The target is a PIN domain-containing protein from Cyanobacteriota.

Target sequence: MVDLYILDTDCVSLILYNQPQLIANTAKHQVAITIVTVQELFNGWVNRINDTSQINNLPQLYSKFWTTVKYLQTMEILDFTPEADHCLKQLLTNNPPLRKNRLQKDMRIGAIALSIGATVVTRNQKDFTQIPRLKIEDWTL

Starting nanobody, numbered sequentially rather than by an antibody scheme: QVQLVESGGGLVQAGGSLRLSCAASGSISEYRLVGWYRQAPGKQRELVAAIAFTKVIVYADSVKGRFTLSRDNAKNTVYLQMNSLKPEDTAVYYCNVKRKRFYWGQGTQVTVSS

This is the structural model for those sequences.
């Protein structure tokens, strides 16, 4: 069985920004992202493009958004399955402090990882270490 | 399915040079990573050099300045120019491409004699 690693949203951004340690590690391991990361990346670009202060930057913004879309087409993207939803509900029932709105996308990523036994790759260990039994690595060190 | 064919390995004296080639059956611009790995006996497979999605090239610290990765998109071929070879570079060298899955070549032996 090959260990599967789930990159969080920040790690995907760092790869697109050419962070060398992270790129080298993605070369060594079976990696995926989740549909939650796709959501976060799209929300980010939609918000930047809709910001009226950016009206003079639209070609650059759309070009970067398009680059992001092309990158995502090269990735395995994991769904938010009924099994992940079950893991999420147990996680939040058993750990009320994790119910904060700002944590929910991270909790969804963590729940997907738990449901399939994958390791989360993140620089945000503070939030992810709160999830019991979740395997976490930081590939920027 | 992607087919990868490596060539260019062999026996060389320390200080010498070799050029490895990897021909791919599909467009190499379609891949998240394209590069070379090596595995010495009793060691884990390690990254040597790769071209990232953004076209930036990453090298292992042990080969920086001595190895140069390049590609020819028209021929769907990736090259590894290996200069100033050391006995420590002795390994089987594998071409690898990544999209959603990993695709590996069969490997080519490089032996550097002291």
């Amino acid at each position: 069985m090959v260990d599967l690693y789930i990159l969080d949203t920040d790690c995907v951004s760092l790869i697109l920004y050419n962070q060398p340690q992270l790129i080298a590690n993605t070369a060594k391991h079976q990696v995926a992202i989740t549909i939650v990361t796709v959501q976060e990346l799209f929300n980010g670009w939609v918000n930047r493009i809709n910001d009226t202060s950016q009206i003079n930057n639209l070609p650059q913004l759309y070009s970067k958004f398009w680059t992001t879309v092309k990158y995502l087409q090269t990735m395995e993207i994991l769904d938010f399955t009924p099994e992940a939803d079950h893991c999420l509900k147990q996680l939040l029932t058993n750990n009320p402090p994790l119910r904060k709105n700002r944590l929910q996308k991270d909790m969804r990523i963590g729940a997907i990882a738990l449901s399939i036994g994958a390791t989360v790759v993140t620089r945000n260990q503070k939030d992810f270490t709160q999830i019991p039994r979740l395997k976490i690595e930081d590939w920027t060190l | 399915q992607v087919q990868l064919v490596e060539s260019g390995g062999g026996l060389v004296q320390a200080g010498g040079s070799l050029r490895l080639s990897c021909a791919a059956s599909g467009s190499i611009s379609e891949y998240r990573l394209v590069g070379w790995y090596r595995q010495a006996p009793g060691k884990q497979r390690e990254l040597v050099a790769a071209i990232a999605f953004t076209k930036v090239i990453v090298y292992a610290d042990s080969v920086k300045g001595r190895f140069t990765l390049s590609r020819d998109n028209a021929k769907n071929t990736v090259y590894l120019q290996m200069n100033s070879l050391k006995p420590e570079d002795t390994a089987v060298y594998y071409c690898n491409v990544k999209r959603k899955r990993f695709y590996w070549g069969q490997g080519t032996q490089v032996t550097v004699s002291s």

All structures here are computer models, and the effects on binding are predicted from them rather than measured.

## Variant 1: T54S

All told, the T54S variant is predicted to bind about as well as the starting design, which remains the baseline. Thr54, in the binder's CDR2, hydrogen-bonds to the target's Asn18 and packs against both Asn18 and Leu16. Serine keeps the hydroxyl and the hydrogen bond but gives up the packing, which suggests that the threonine methyl adds little.

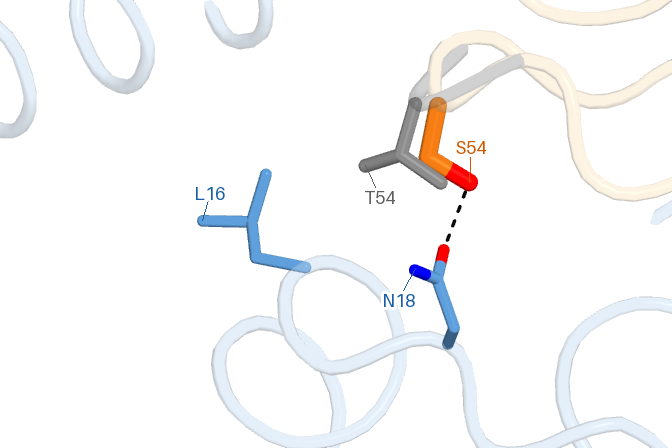
T54S beside the target's Leu16 and Asn18, with the old side chain in gray, the new one in orange and target residues in blue. Only one of the repeated predictions is pictured each time, with dashes for its possible hydrogen bonds; the discussion ignores those that don't recur across predictions.

## Variant 2: F53L

The predicted affinity conferred by F53L exceeds that of the baseline. Phe53 in CDR2 lies against Lys70, Tyr71 and Thr74 on a target helix, and leucine keeps the first two contacts. Elsewhere, the binder's Val58 picks up the target's Pro20, while binder Thr54 loses its packing on Leu16 and Asn18. An aliphatic side chain may settle against this helix more easily than a rigid ring. F53L joins the baseline.

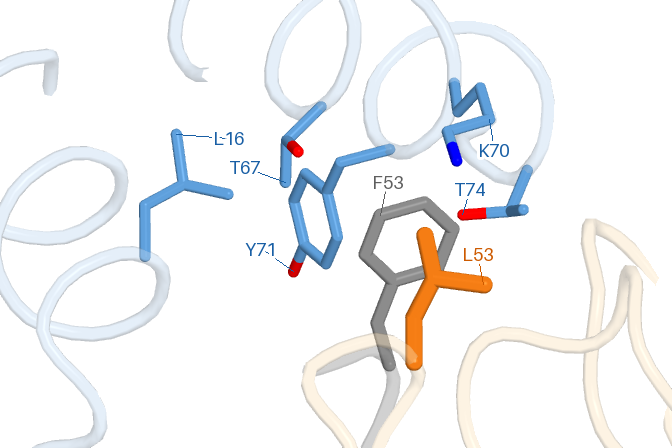
F53L with the target's Lys70, Tyr71 and Thr74.

## Variant 3: K100G

Carrying K100G, the modelled complex appears far less stable than the baseline. Lys100 in CDR3 makes a backbone-to-backbone hydrogen bond with the target's Thr74 and packs on Met75. With glycine, the binder cannot be placed reliably, so there are no new contacts to compare. Glycine could in principle make the same bond, so I suspect the cost lies in lost packing and a floppier loop. Lys100 stays.

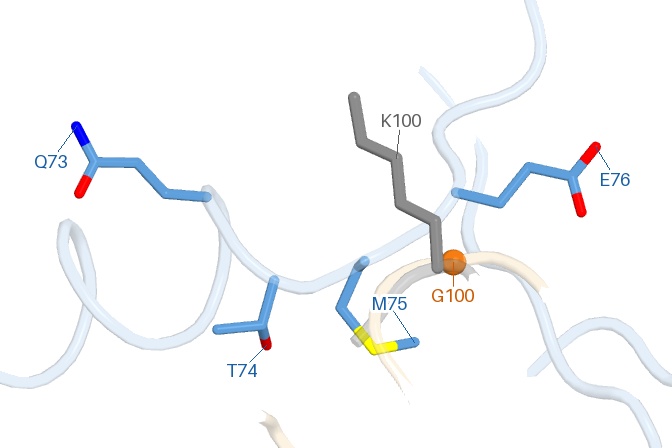
K100G near the target's Thr74 and Met75.

## Variant 4: R32E

For R32E, the calculation gives tighter binding to the target. Arg32 in CDR1 rests on the target's Tyr71, Thr74 and Met75, and glutamate keeps only the last two. The gains come in CDR3: Lys98 gives up packing on the target's Ala27 and hydrogen-bonds to the backbone of Thr26 and His29, while the Lys100 backbone bonds to the target's Gln30. Reversing a charge near this very basic loop may help it settle. R32E is carried forward alongside F53L.

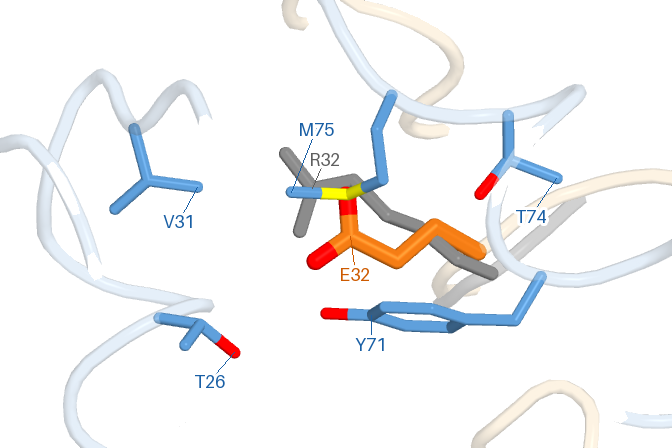
R32E with the target's Tyr71, Thr74 and Met75.

## Variant 5: K98S

Modelled with the target, the K98S variant looks like a much weaker binder. Lys98 in CDR3 reaches the backbone of the target's Thr26 and His29, where a helix runs into a loop. Such places tend to expose carbonyl oxygens, good partners for an ammonium group. Serine is uncharged and probably too short to reach them, and the model finds no convincing arrangement of the complex. The baseline keeps lysine.

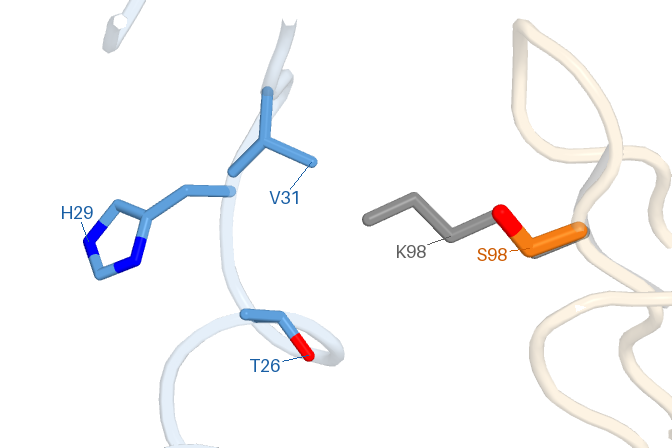
K98S near the target's Thr26, His29 and Val31.

## Variant 6: V58I

The model suggests that V58I leaves affinity about where it was. Val58 in CDR2 sits on Pro20 and Ile23 of a target helix, whereas isoleucine sits on Ile23 and Ala24. The binder's Leu47 meanwhile loses Ala24, and its Glu32 loses Met75. The extra carbon seems to redistribute hydrophobic contact without improving it, so valine is retained.

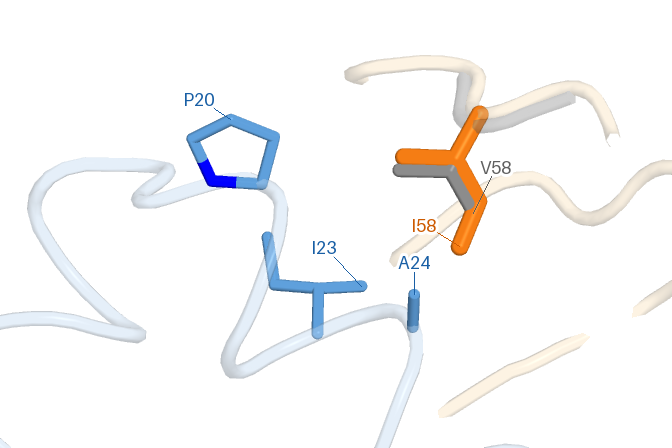
V58I against the target's Pro20, Ile23 and Ala24.

## Variant 7: K98R

On balance, the K98R variant is expected to bind more weakly than the baseline. Arginine preserves the lysine's hydrogen bonds to the target backbone at Thr26 and His29, and adds packing and a further bond with Thr26. The contacts alone therefore don't explain the drop. Perhaps the broad, flat guanidinium fits this site less comfortably than a compact ammonium. The substitution is set aside.

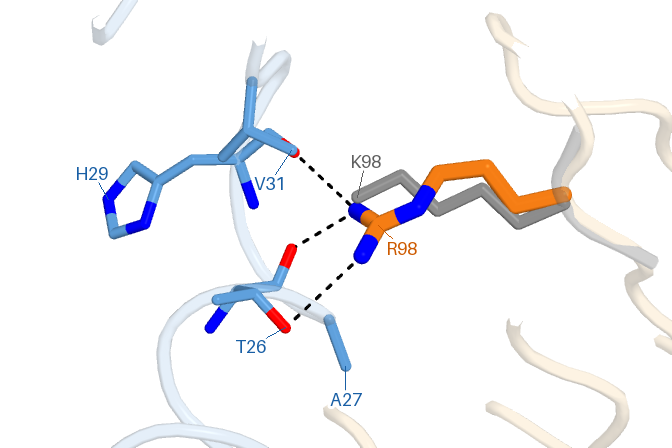
K98R with the target's Thr26, Ala27 and His29.

## Variant 8: E32Q

The computed affinity with E32Q trails that of the baseline. The binder's Glu32 packs on the target's Thr74 and Met75. Glutamine trades Met75 for Tyr71 and adds a hydrogen bond to the Thr74 backbone, while binder Leu47 loses touch with Ala24. The two side chains are nearly the same shape, and glutamate has also outperformed arginine, so I infer that the negative charge matters, although no salt bridge to the target appears. Glu32 remains.

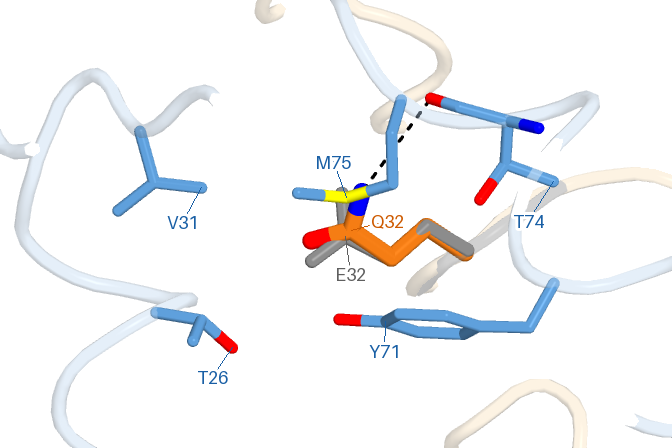
E32Q with the target's Tyr71, Thr74 and Met75.

## Variant 9: A52S

With A52S, the complex is predicted to be more stable than the baseline. Alanine or serine, this CDR2 residue only grazes the target's Ile23. Nearby, the binder's Val56 gains contact with Ile23, while framework residues Tyr37 and Leu47 lose packing on the target's Ala27 and Ala24, respectively. The hydroxyl might adjust how CDR2 sits, but these contacts offer no clear explanation. A52S joins F53L and R32E in the baseline.

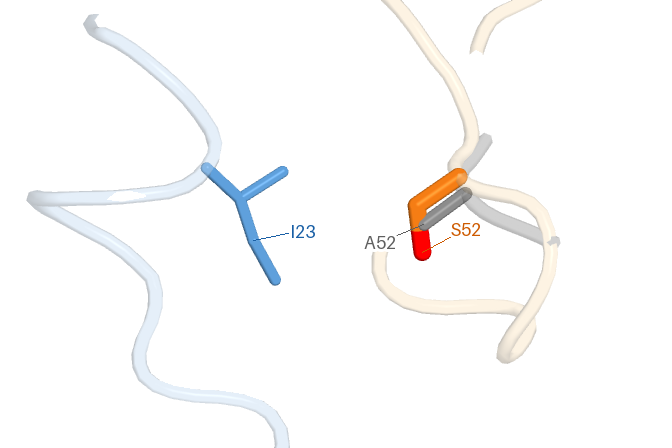
A52S beside the target's Ile23.

## Variant 10: L53M

Computed binding for L53M is essentially unaltered. Like the binder's Leu53, methionine packs on the target's Lys70 and Tyr71, and it also reaches Thr74, as phenylalanine did. Touching Thr74 thus seems neither to help nor to hurt, and the advantage over phenylalanine more likely lies in a flexible, nonaromatic side chain. Leucine stays.

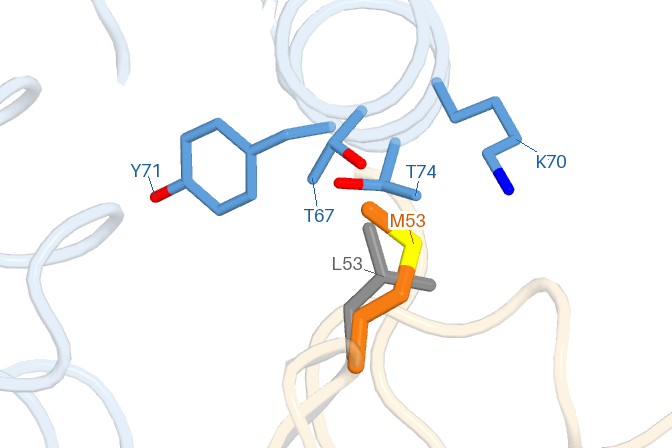
L53M with the target's Lys70, Tyr71 and Thr74.

## Variant 11: F102R

In the modelled complex, the F102R variant is seemingly a weaker binder. Phe102 in CDR3 packs on the target's Ala27 and His29. Arginine instead hydrogen-bonds to the backbone of Thr26, Ala27 and His29, but the binder's Lys98 loses both its bonds to that stretch, and Arg99 loses its bond to the target's Gln73 backbone. It looks as though two cations compete for one site, at the expense of the aromatic packing too. Phe102 is kept.

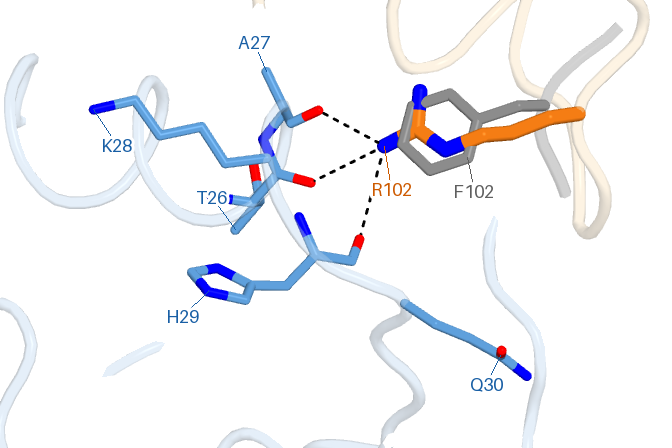
F102R with the target's Thr26, Ala27 and His29.

## Variant 12: T54Y

The model suggests that T54Y leaves affinity far lower than before. The binder's Thr54 hydrogen-bonds to the target's Asn18. Tyrosine abandons that partner to pack on Thr67 and Tyr71 and bond to their backbone. Binder Leu53 loses Tyr71 and Glu32 loses Met75, although Tyr37 regains packing on Ala27. Since serine was tolerated, the position appears to suit a small hydroxyl residue, whereas a large ring may crowd its neighbour off the helix. The baseline is unchanged.

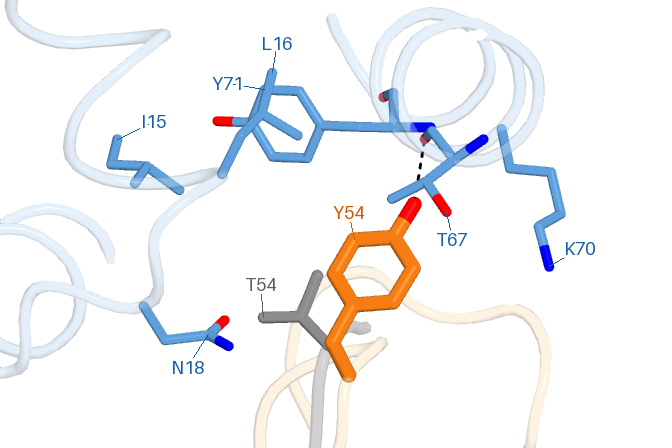
T54Y among the target's Asn18, Thr67 and Tyr71.

## Variant 13: K98N

Overall, the K98N variant is predicted to bind far more weakly. The binder's lysine bonds to the target backbone at Thr26 and His29, but asparagine makes no consistent contact, and a new one between binder Glu32 and target Tyr71 does not compensate. Taken with serine and arginine, this suggests that length and positive charge matter most here, with the shape of the tip also counting. Lys98 is retained.

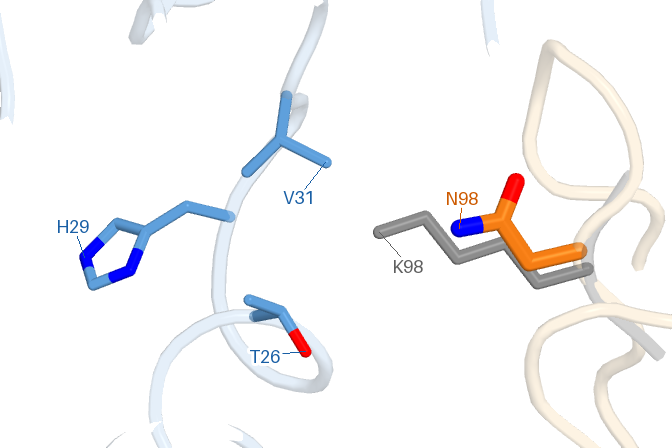
K98N near the target's Thr26, His29 and Val31.

## Variant 14: V58A

The affinity predicted for V58A falls well short of the baseline's. The binder's Val58 now covers the target's Pro20, Ile23 and Ala24, and alanine reaches only Ala24. Removing two methyl groups probably leaves this hydrophobic patch poorly filled, which agrees with the larger isoleucine being tolerated. Valine stays.

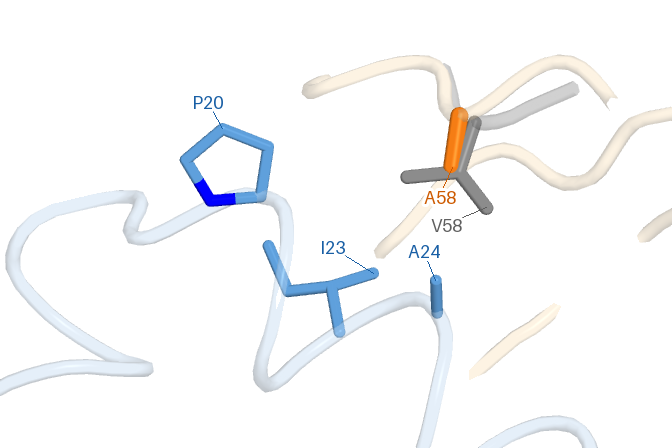
V58A against the target's Pro20, Ile23 and Ala24.

## Variant 15: R101H

Carrying R101H, the modelled complex appears about as stable as the baseline. Arg101 in CDR3 merely brushes the target's Gln30, and histidine does the same. The side chain seems peripheral, with neither its length nor its full positive charge needed. The substitution is not adopted.

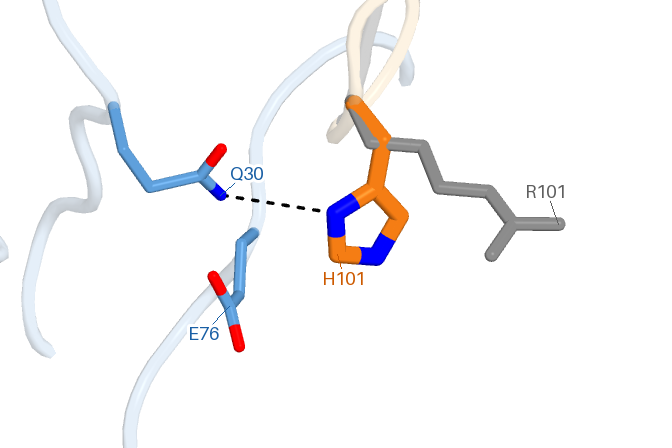
R101H near the target's Gln30 and Glu76.

## What the predictions favor

The best design combines R32E, A52S and F53L. Its interface is modelled with confidence, and it is predicted to bind far better than the starting nanobody.

Final sequence: QVQLVESGGGLVQAGGSLRLSCAASGSISEYELVGWYRQAPGKQRELVAAISLTKVIVYADSVKGRFTLSRDNAKNTVYLQMNSLKPEDTAVYYCNVKRKRFYWGQGTQVTVSS

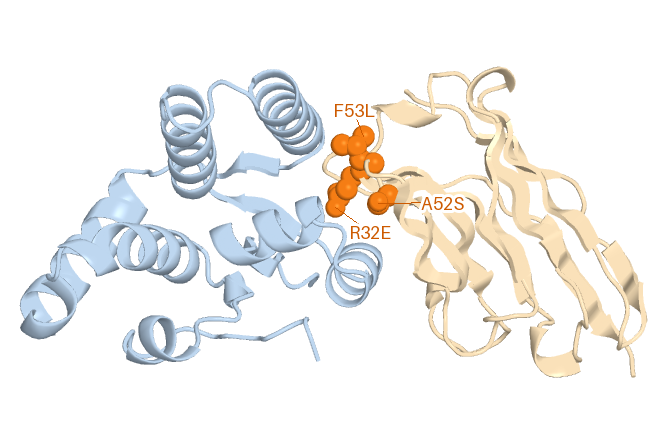
The final complex, with the target in pale blue, the binder in pale orange and the side chains changed from the start as orange spheres.

The predictions favor a binder that grips two helical stretches of the target and the loops that follow them. At the first, binder position 98 wants lysine to bond to the backbone of Thr26 and His29, with Phe102 packing beside it on Ala27 and His29. Position 58 wants a branched hydrophobic residue, valine or isoleucine, over the Pro20, Ile23 and Ala24 patch. The binder's Leu33, Tyr37, Leu47 and Val56 also contact this side of the site, but were not varied.

At the second stretch, binder position 53 prefers leucine or methionine to phenylalanine against Lys70 and Tyr71, and position 32 prefers glutamate beside Thr74 and Met75. CDR3 holds this region through Lys100 and the untested Arg99. Elsewhere in the binder, position 54 suits threonine or serine for the bond to the target's Asn18, serine is favored over alanine at 52 for unclear reasons, and 101 accepts histidine as readily as arginine.

The costliest changes in these models are short side chains at binder position 98, glycine at 100, alanine at 58 and tyrosine at 54. Arginine at 98 or 102 and glutamine at 32 are also best avoided. Each of those three makes new hydrogen bonds to the target yet lowers predicted affinity, so a new bond has to be weighed against the fit, charge and neighbouring contacts it alters.